# Shaping a Minibinder for MraZ

The target is the transcriptional regulator MraZ from Planctomycetota, and the sequence used here may be one domain of the protein. Its binding site combines helices, strands and loops, with aromatic and aliphatic side chains alongside polar and charged ones.

Target sequence: MLFLGEYEHNLDQKQRLAIPAEIRDSMSKELHGEAFVAAPGANGALWLWPEKTFAQLSARLGQNLLGEEALVQFERLFFSQAARIPLDSAGRVRIPDRLLARYGLTAQVLVLGVRDHLEVVRPEEWRGKQQELQPLEGEIWRRARAALATEPPK

The starting design is a helical minibinder of 79 residues: MREEMEQLLFDIYADMFQLLQFVDEAQENGDKERAQYLAELLARFKALFYRALKGFANGDYSEYDAFKRELAELQAMKQ

Modelled complex:
Amino acid sequence: MLFLGEYEHNLDQKQRLAIPAEIRDSMSKELHGEAFVAAPGANGALWLWPEKTFAQLSARLGQNLLGEEALVQFERLFFSQAARIPLDSAGRVRIPDRLLARYGLTAQVLVLGVRDHLEVVRPEEWRGKQQELQPLEGEIWRRARAALATEPPK
Amino acid sequence: MREEMEQLLFDIYADMFQLLQFVDEAQENGDKERAQYLAELLARFKALFYRALKGFANGDYSEYDAFKRELAELQAMKQ
Repeated sequence: MLFLGEYEHNLDQKQRLAIPAEIRDSMSKELHGEAFVAAPGANGALWLWPEKTFAQLSARLGQNLLGEEALVQFERLFFSQAARIPLDSAGRVRIPDRLLARYGLTAQVLVLGVRDHLEVVRPEEWRGKQQELQPLEGEIWRRARAALATEPPK
Repeated sequence: MREEMEQLLFDIYADMFQLLQFVDEAQENGDKERAQYLAELLARFKALFYRALKGFANGDYSEYDAFKRELAELQAMKQ
């Protein structure tokens, strides 16, 4: 499963987000499930994981972090912010109002495919990030080309 | 500052999710050198996570800016 692309979408009146057909077509019920898990992501973005991917990674990471008592308190904070959001028959998910508010997501959003998950961001935030990256574009592409030469596509 | 530190912890945790997936993929592909590099990077994220978590649990936010800078450095190495 490989999530790619940048998709501009609007949340509808019921706070539903259409998952791009290209993304849905790359998923299978057996490997990824019939839902996403919406959870706090890096850099203040809302991340959407296929439900089975999220379950597997959270279990693996929990074992990796074994023995830390303060971790219990963190897990209560993190997982209480996560939500299982099933795909409906029209290929849409409903994002809880609490998460929309936390990430400032309103009518217009941008959906990014990032290999194993989706990121939902404000369009203006993404444009600002792209502007910050333009001075570094030469170095970024040089490193990306080197990475592709040593690690074939998965 | 509590909210900012909480979000920093969420950011680190999310990056560890992705790194764990990358380690598994490198191991399945038999790329031992990449798997070792990513495992070492994951260990650095884990160390940062525990230091930030300790501060958060104690209500000590004085190191927030330092933790945020360290996270940015580690995120650049994830690329």

Every structure and every effect on binding described here is computed by a model that predicts the complex and judges its interface, so nothing is measured. Each step makes one replacement in the binder and compares the variant with the running best, initially the starting design.

## Step 1: R34M

Problem: What happens when methionine replaces arginine in the binder's second helix?

Solution: R34M ranks about level with the starting design and is not kept. Binder R34 forms a salt bridge with target E151, while methionine finds no lasting partner. That charge pair appears to contribute little.

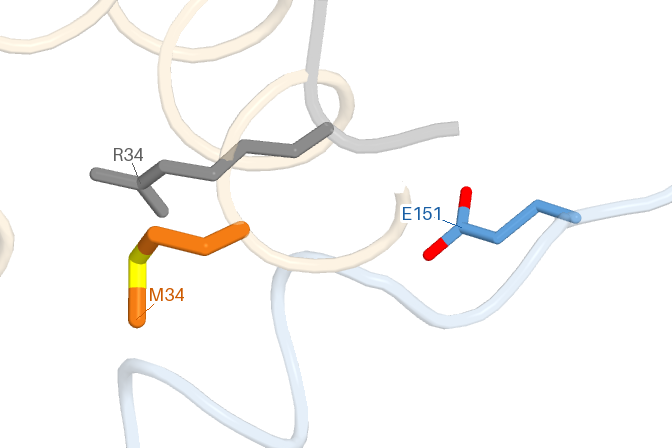
R34M is shown with the old side chain in gray, the new one in orange and target E151 in blue. In every panel, a dashed line is a polar contact in that particular model; the description keeps to bonds found in a majority of the models.

## Step 2: F17W

Problem: How does tryptophan fare in place of phenylalanine in the binder's first helix?

Solution: F17W scores below the running best and is dropped. Binder F17 lies against target W49, F54, L57, S58 and L61. Tryptophan keeps these neighbors and also reaches target F78 and F79, but binder D11 loses its hydrogen bond to the backbone of target N43. The larger ring may crowd this hydrophobic pocket and shift the helix.

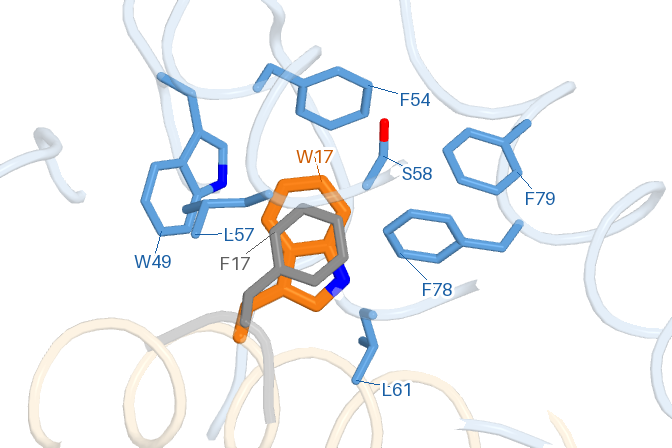
F17W is shown among target W49, F54, L57, S58, L61, F78 and F79.

## Step 3: Q75S

Problem: What follows from shortening a glutamine in the binder's third helix to serine?

Solution: The ranking hardly moves with Q75S, so glutamine stays. Binder Q75 hydrogen-bonds to target N43, whereas serine makes no consistent contact. The bond seems dispensable.

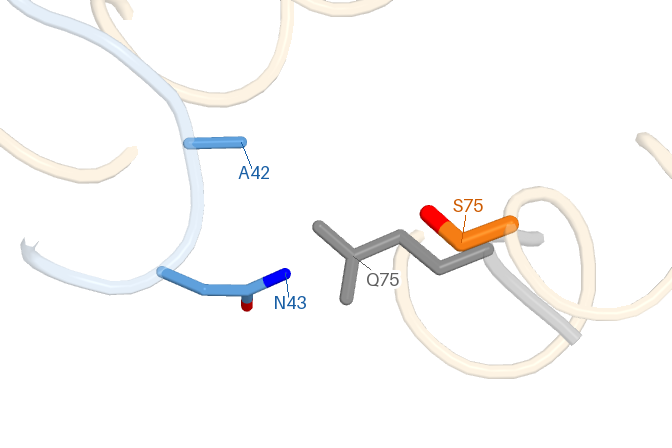
Q75S is shown with target A42 and N43.

## Step 4: D11M

Problem: Where does the design rank if methionine replaces this aspartate in the first helix?

Solution: D11M scores about the same as the running best and is set aside. Binder D11 rests on target A42 and hydrogen-bonds to the backbone of target N43. Methionine touches target A42 and G44 but lacks that bond, so new packing may roughly offset the lost polar contact.

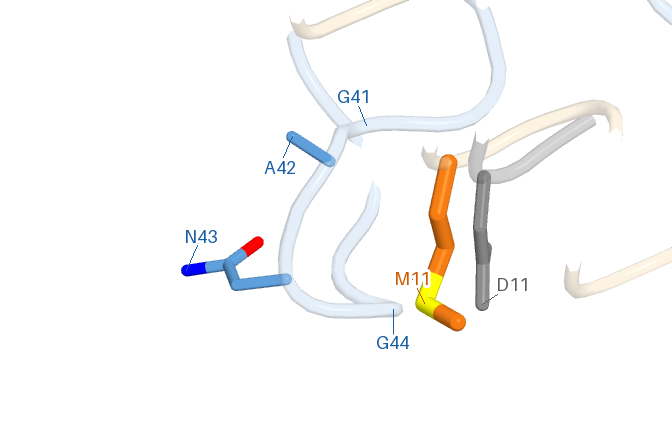
D11M is shown beside target G41, A42, N43 and G44.

## Step 5: Q75F

Problem: What does an aromatic ring do at binder position 75?

Solution: Q75F leaves the ranking essentially unchanged and is not adopted. The hydrogen bond to target N43 disappears, and phenylalanine does not settle against the target. As with serine, the position looks tolerant.

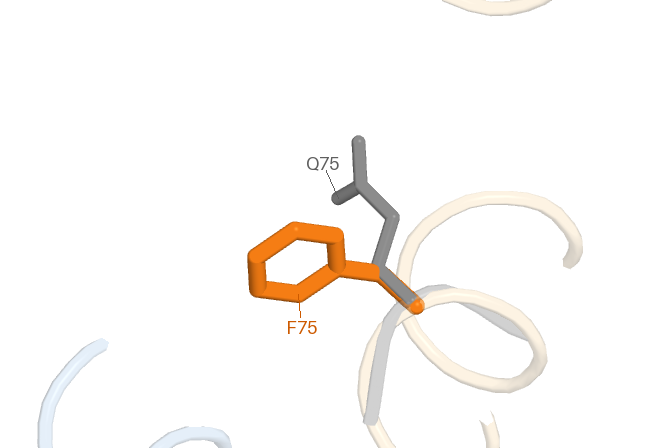
Q75F is shown with the old binder laid onto the new pose and no target residue near enough to draw.

## Step 6: D31H

Problem: How does the design respond to histidine in place of aspartate in the loop after the first helix?

Solution: D31H ranks alongside the running best, which stays as it is. Neither side chain holds a contact with the target, which fits the lack of effect.

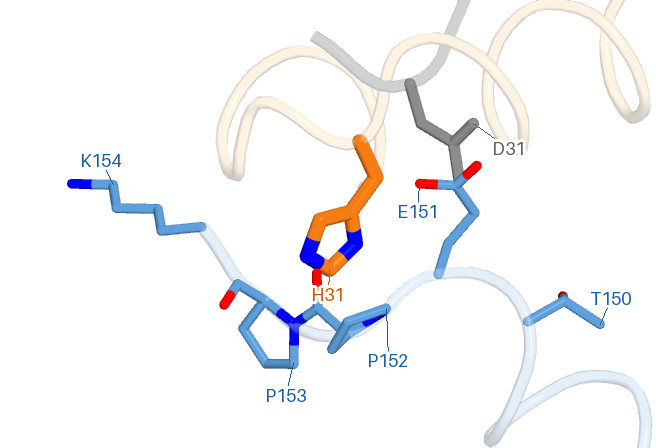
D31H is shown with target T150, E151, P152, P153 and K154.

## Step 7: D11S

Problem: How does serine compare with aspartate at binder position 11?

Solution: D11S ranks higher and becomes the running best. Serine, like aspartate, sits against target A42 and hydrogen-bonds to the backbone of target N43, so the contacts alone do not explain the gain. A small neutral group may keep the bond without the cost of partly burying a charge. Methionine, which ranks level, removes the charge but also gives up the bond.

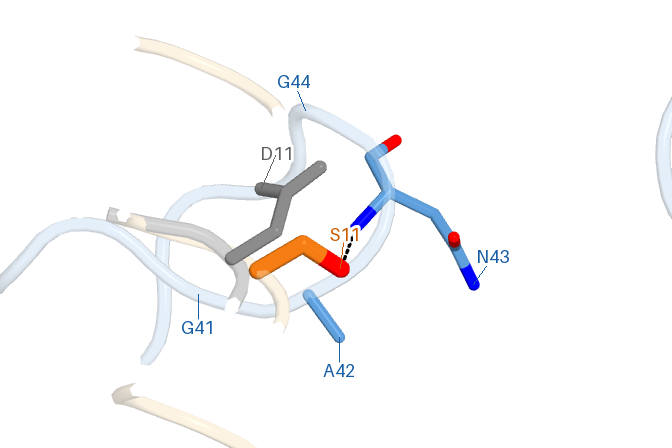
D11S is shown beside target G41, A42, N43 and G44.

## Step 8: Y13W

Problem: What comes of exchanging tyrosine for tryptophan in the first helix?

Solution: Y13W ranks lower, and tyrosine is retained. Both rings contact target L61, L65, F74, F78 and F79, but only tyrosine hydrogen-bonds to target E75. The bond from binder Q75 to target N43 also goes. The bulkier ring may fit less comfortably, and the missing hydroxyl may contribute.

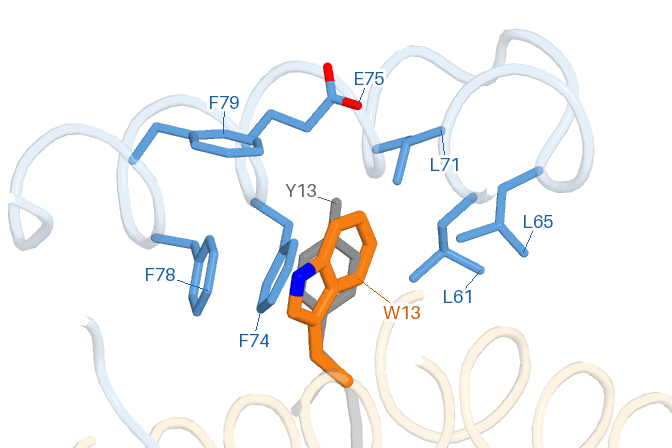
Y13W is shown among target L61, L65, F74, E75, F78 and F79.

## Step 9: Q21Y

Problem: What is the effect of tyrosine in place of glutamine farther along the first helix?

Solution: Q21Y scores above the running best and is carried forward with D11S. Glutamine touches target L57 and D116, and tyrosine extends that reach to target M1 and T53. Binder Q18 also gains contact with target W47 and D116. A broad ring with a polar tip plausibly suits this partly hydrophobic, partly polar surface.

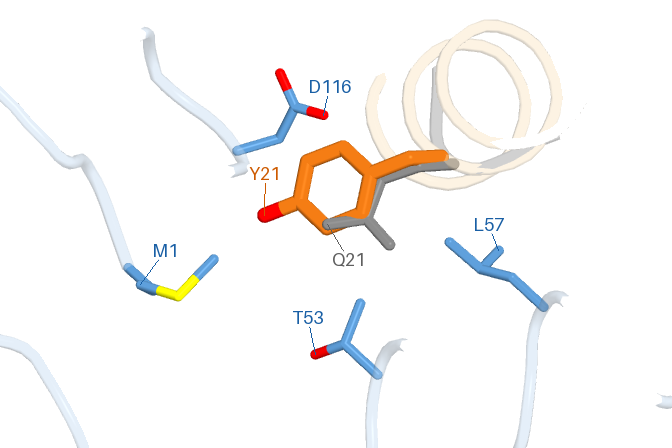
Q21Y is shown with target M1, T53, L57 and D116.

## Step 10: A14F

Problem: How does the design fare when an alanine in the first helix becomes phenylalanine?

Solution: A14F ranks far lower and is discarded. Binder A14 nestles against target G41 and W47, while the ring meets target P40, W47, W49 and F78. Nearby contacts break: binder F10 leaves target Q81, binder F17 leaves target L61, and binder Y13 loses its bond to target E75. There is probably too little room for a ring without displacing the helix.

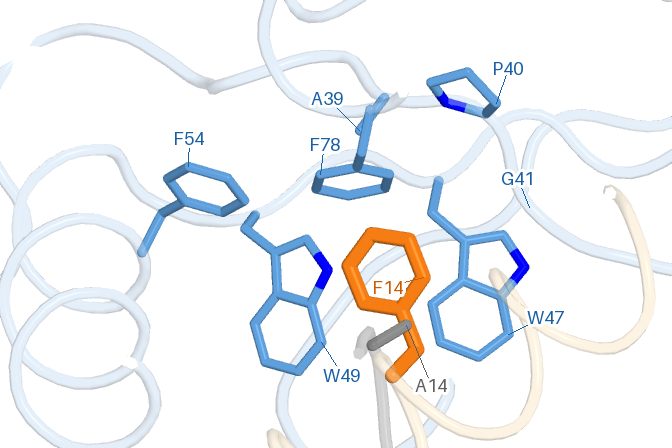
A14F is shown among target P40, G41, W47, W49 and F78.

## Step 11: F49D

Problem: What happens when aspartate takes the place of phenylalanine in the second helix?

Solution: F49D scores far below the running best, so phenylalanine remains. Binder F49 covers target L65, L71 and F74, whereas aspartate only grazes L65. Binder Y50 also loses contact with target L65, and binder Y13 its bond to target E75. The likely cost is stripping the cover from a hydrophobic patch and placing a charge beside it.

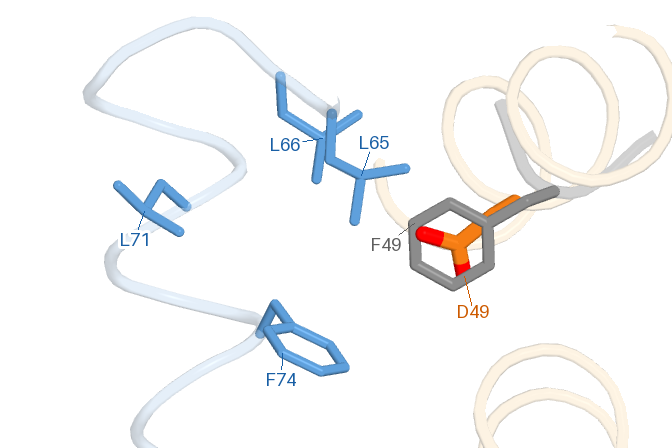
F49D is shown with target L65, L66, L71 and F74.

## Step 12: R2A

Problem: What does trimming arginine to alanine do at the start of the first helix?

Solution: R2A makes no real difference to the rank and is not kept. Binder R2 only brushes target L77, and alanine has no stable contact, so there seems little to lose.

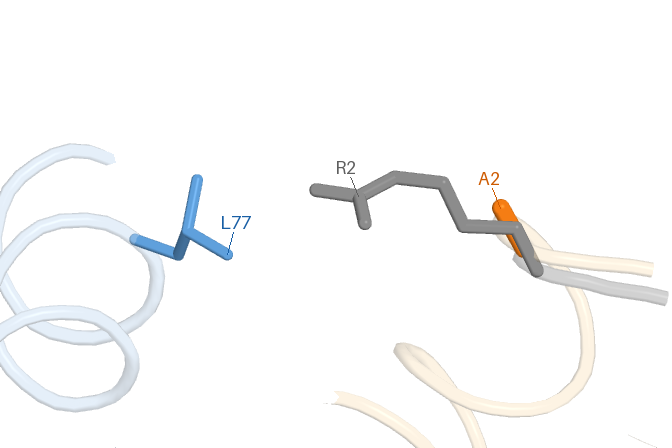
R2A is shown with target L77.

## Step 13: F17L

Problem: How does leucine compare with phenylalanine at binder position 17?

Solution: With F17L the design ranks higher, and the replacement joins D11S/Q21Y in the running best. Leucine keeps target W49, L57, S58 and L61 but no longer reaches F54. Since tryptophan ranks lower here, the pocket appears to prefer a compact hydrophobic side chain to one that touches more residues. Binder Y13 also loses its bond to target E75, suggesting that this bond is not essential.

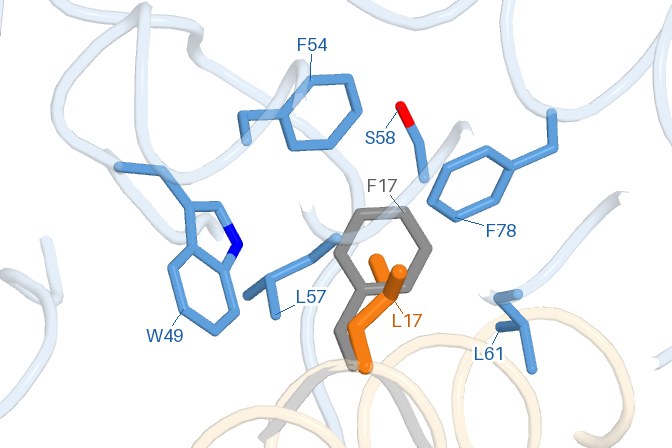
F17L is shown among target W49, F54, L57, S58, L61 and F78.

## Step 14: L9F

Problem: Where does the design land when a leucine in the first helix becomes phenylalanine?

Solution: L9F scores below the running best and is dropped. Either side chain leans on target F74, so the contacts do not explain the decline. The rigid ring may simply fit less well.

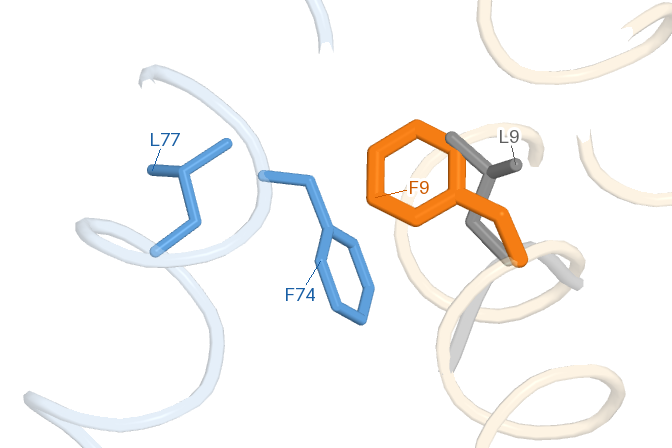
L9F is shown with target F74 and L77.

## Step 15: Q75E

Problem: What does a negative charge do at binder position 75?

Solution: Q75E ranks about even, and glutamine stays. The hydrogen bond to target N43 gives way to glancing contact with target A42 and N43. Small, aromatic and acidic replacements all prove neutral here.

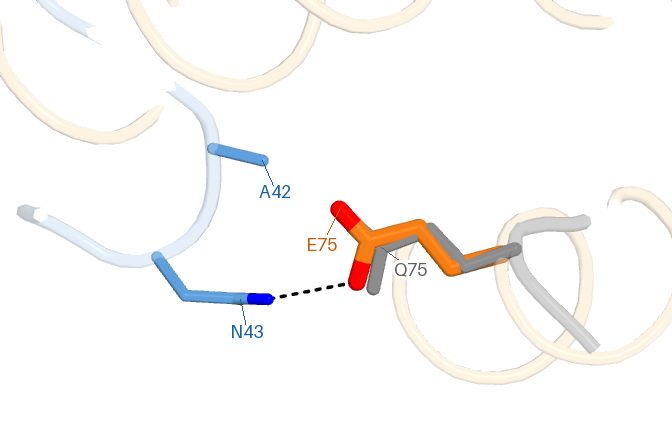
Q75E is shown with target A42 and N43.

## Step 16: Y37I

Problem: How does isoleucine fare in place of tyrosine in the second helix?

Solution: Y37I scores on a par with the running best and is not carried forward. Neither residue engages the target consistently, so the interface probably depends little on this position.

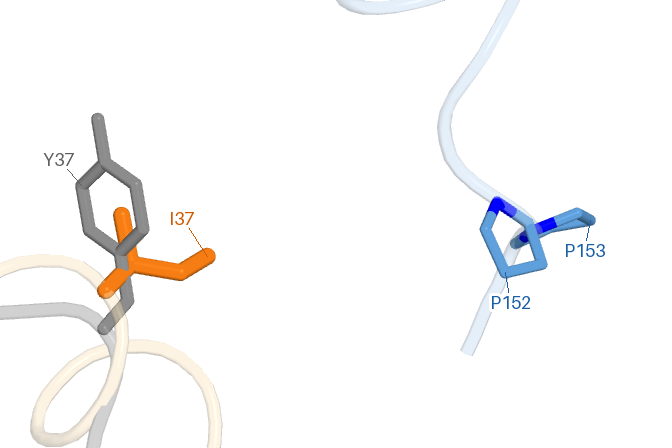
Y37I is shown with target P152 and P153.

## Step 17: D24Y

Problem: What results from changing aspartate to tyrosine late in the first helix?

Solution: The rank holds roughly steady with D24Y, and aspartate is retained. Binder D24 forms a salt bridge with target R60. Tyrosine instead lies along target L57 and R60 and hydrogen-bonds to the latter, apparently an even trade.

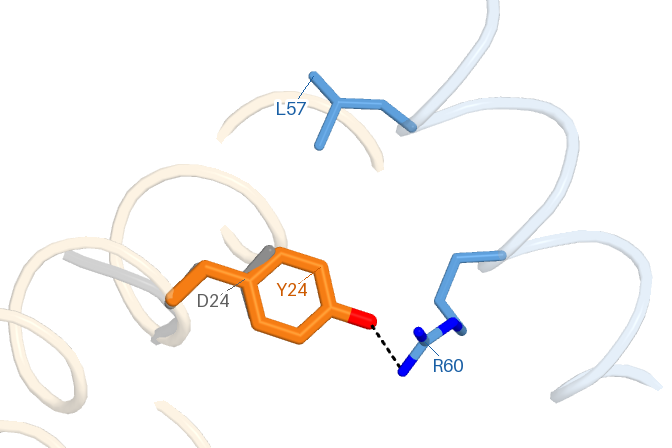
D24Y is shown with target L57 and R60.

## Step 18: E25K

Problem: What follows from reversing the charge at the neighboring binder position, 25?

Solution: E25K ranks much the same, leaving the running best in place. The salt bridge from binder E25 to target R115 is lost, and lysine finds no steady partner. Surrounding water may weaken this charge pair enough that it matters little.

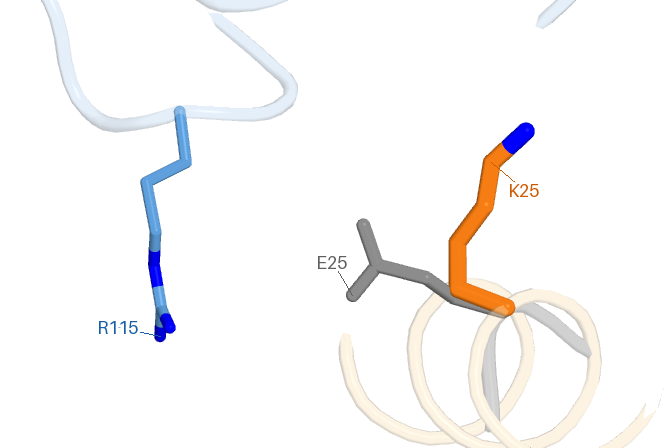
E25K is shown with target R115.

## The overall best design

The best design carries D11S/F17L/Q21Y. It ranks far higher than the starting design, and its interface is predicted with confidence.

Its sequence: MREEMEQLLFSIYADMLQLLYFVDEAQENGDKERAQYLAELLARFKALFYRALKGFANGDYSEYDAFKRELAELQAMKQ

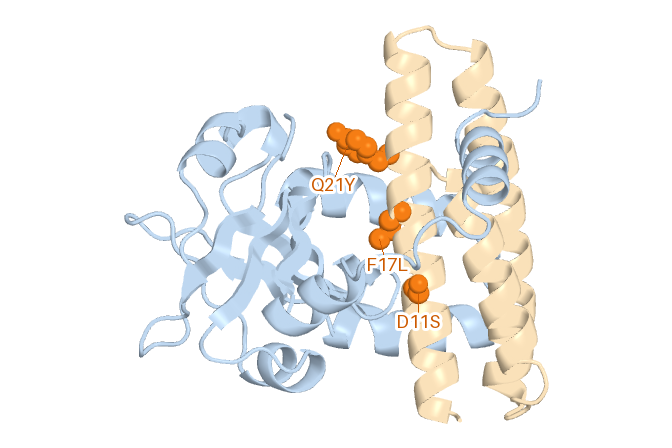
The whole final complex is shown with the target in pale blue, the binder in pale orange and the D11S/F17L/Q21Y side chains as orange spheres.

## What MraZ wants from a binder

The predictions favor a largely hydrophobic face on the binder's first helix, with each side chain sized to its place. The preferred binder residues are leucine at 9 against target F74, tyrosine at 13 among target L61, F74, F78 and F79, a tiny alanine at 14 against target G41 and W47, and leucine at 17 beside target W49 and L57. They also favor a small neutral hydrogen-bonding residue at binder position 11, next to target N43, and tyrosine at 21 across target T53, L57 and D116.

On the second helix, the predictions favor keeping hydrophobic binder F49 over target L71 and F74. Binder F10, M16, L20, Y50, L53 and F56 add to the modelled packing, although no step tests them.

The replacements to avoid most are a bulky ring at binder position 14 and an acidic residue at 49, followed by larger rings at 9, 13 and 17. The replacements tried at binder positions 2, 24, 25, 31, 34, 37 and 75 barely alter predicted binding, even where they remove a salt bridge. Fit within the hydrophobic core appears to count for more than any one of those charge pairs.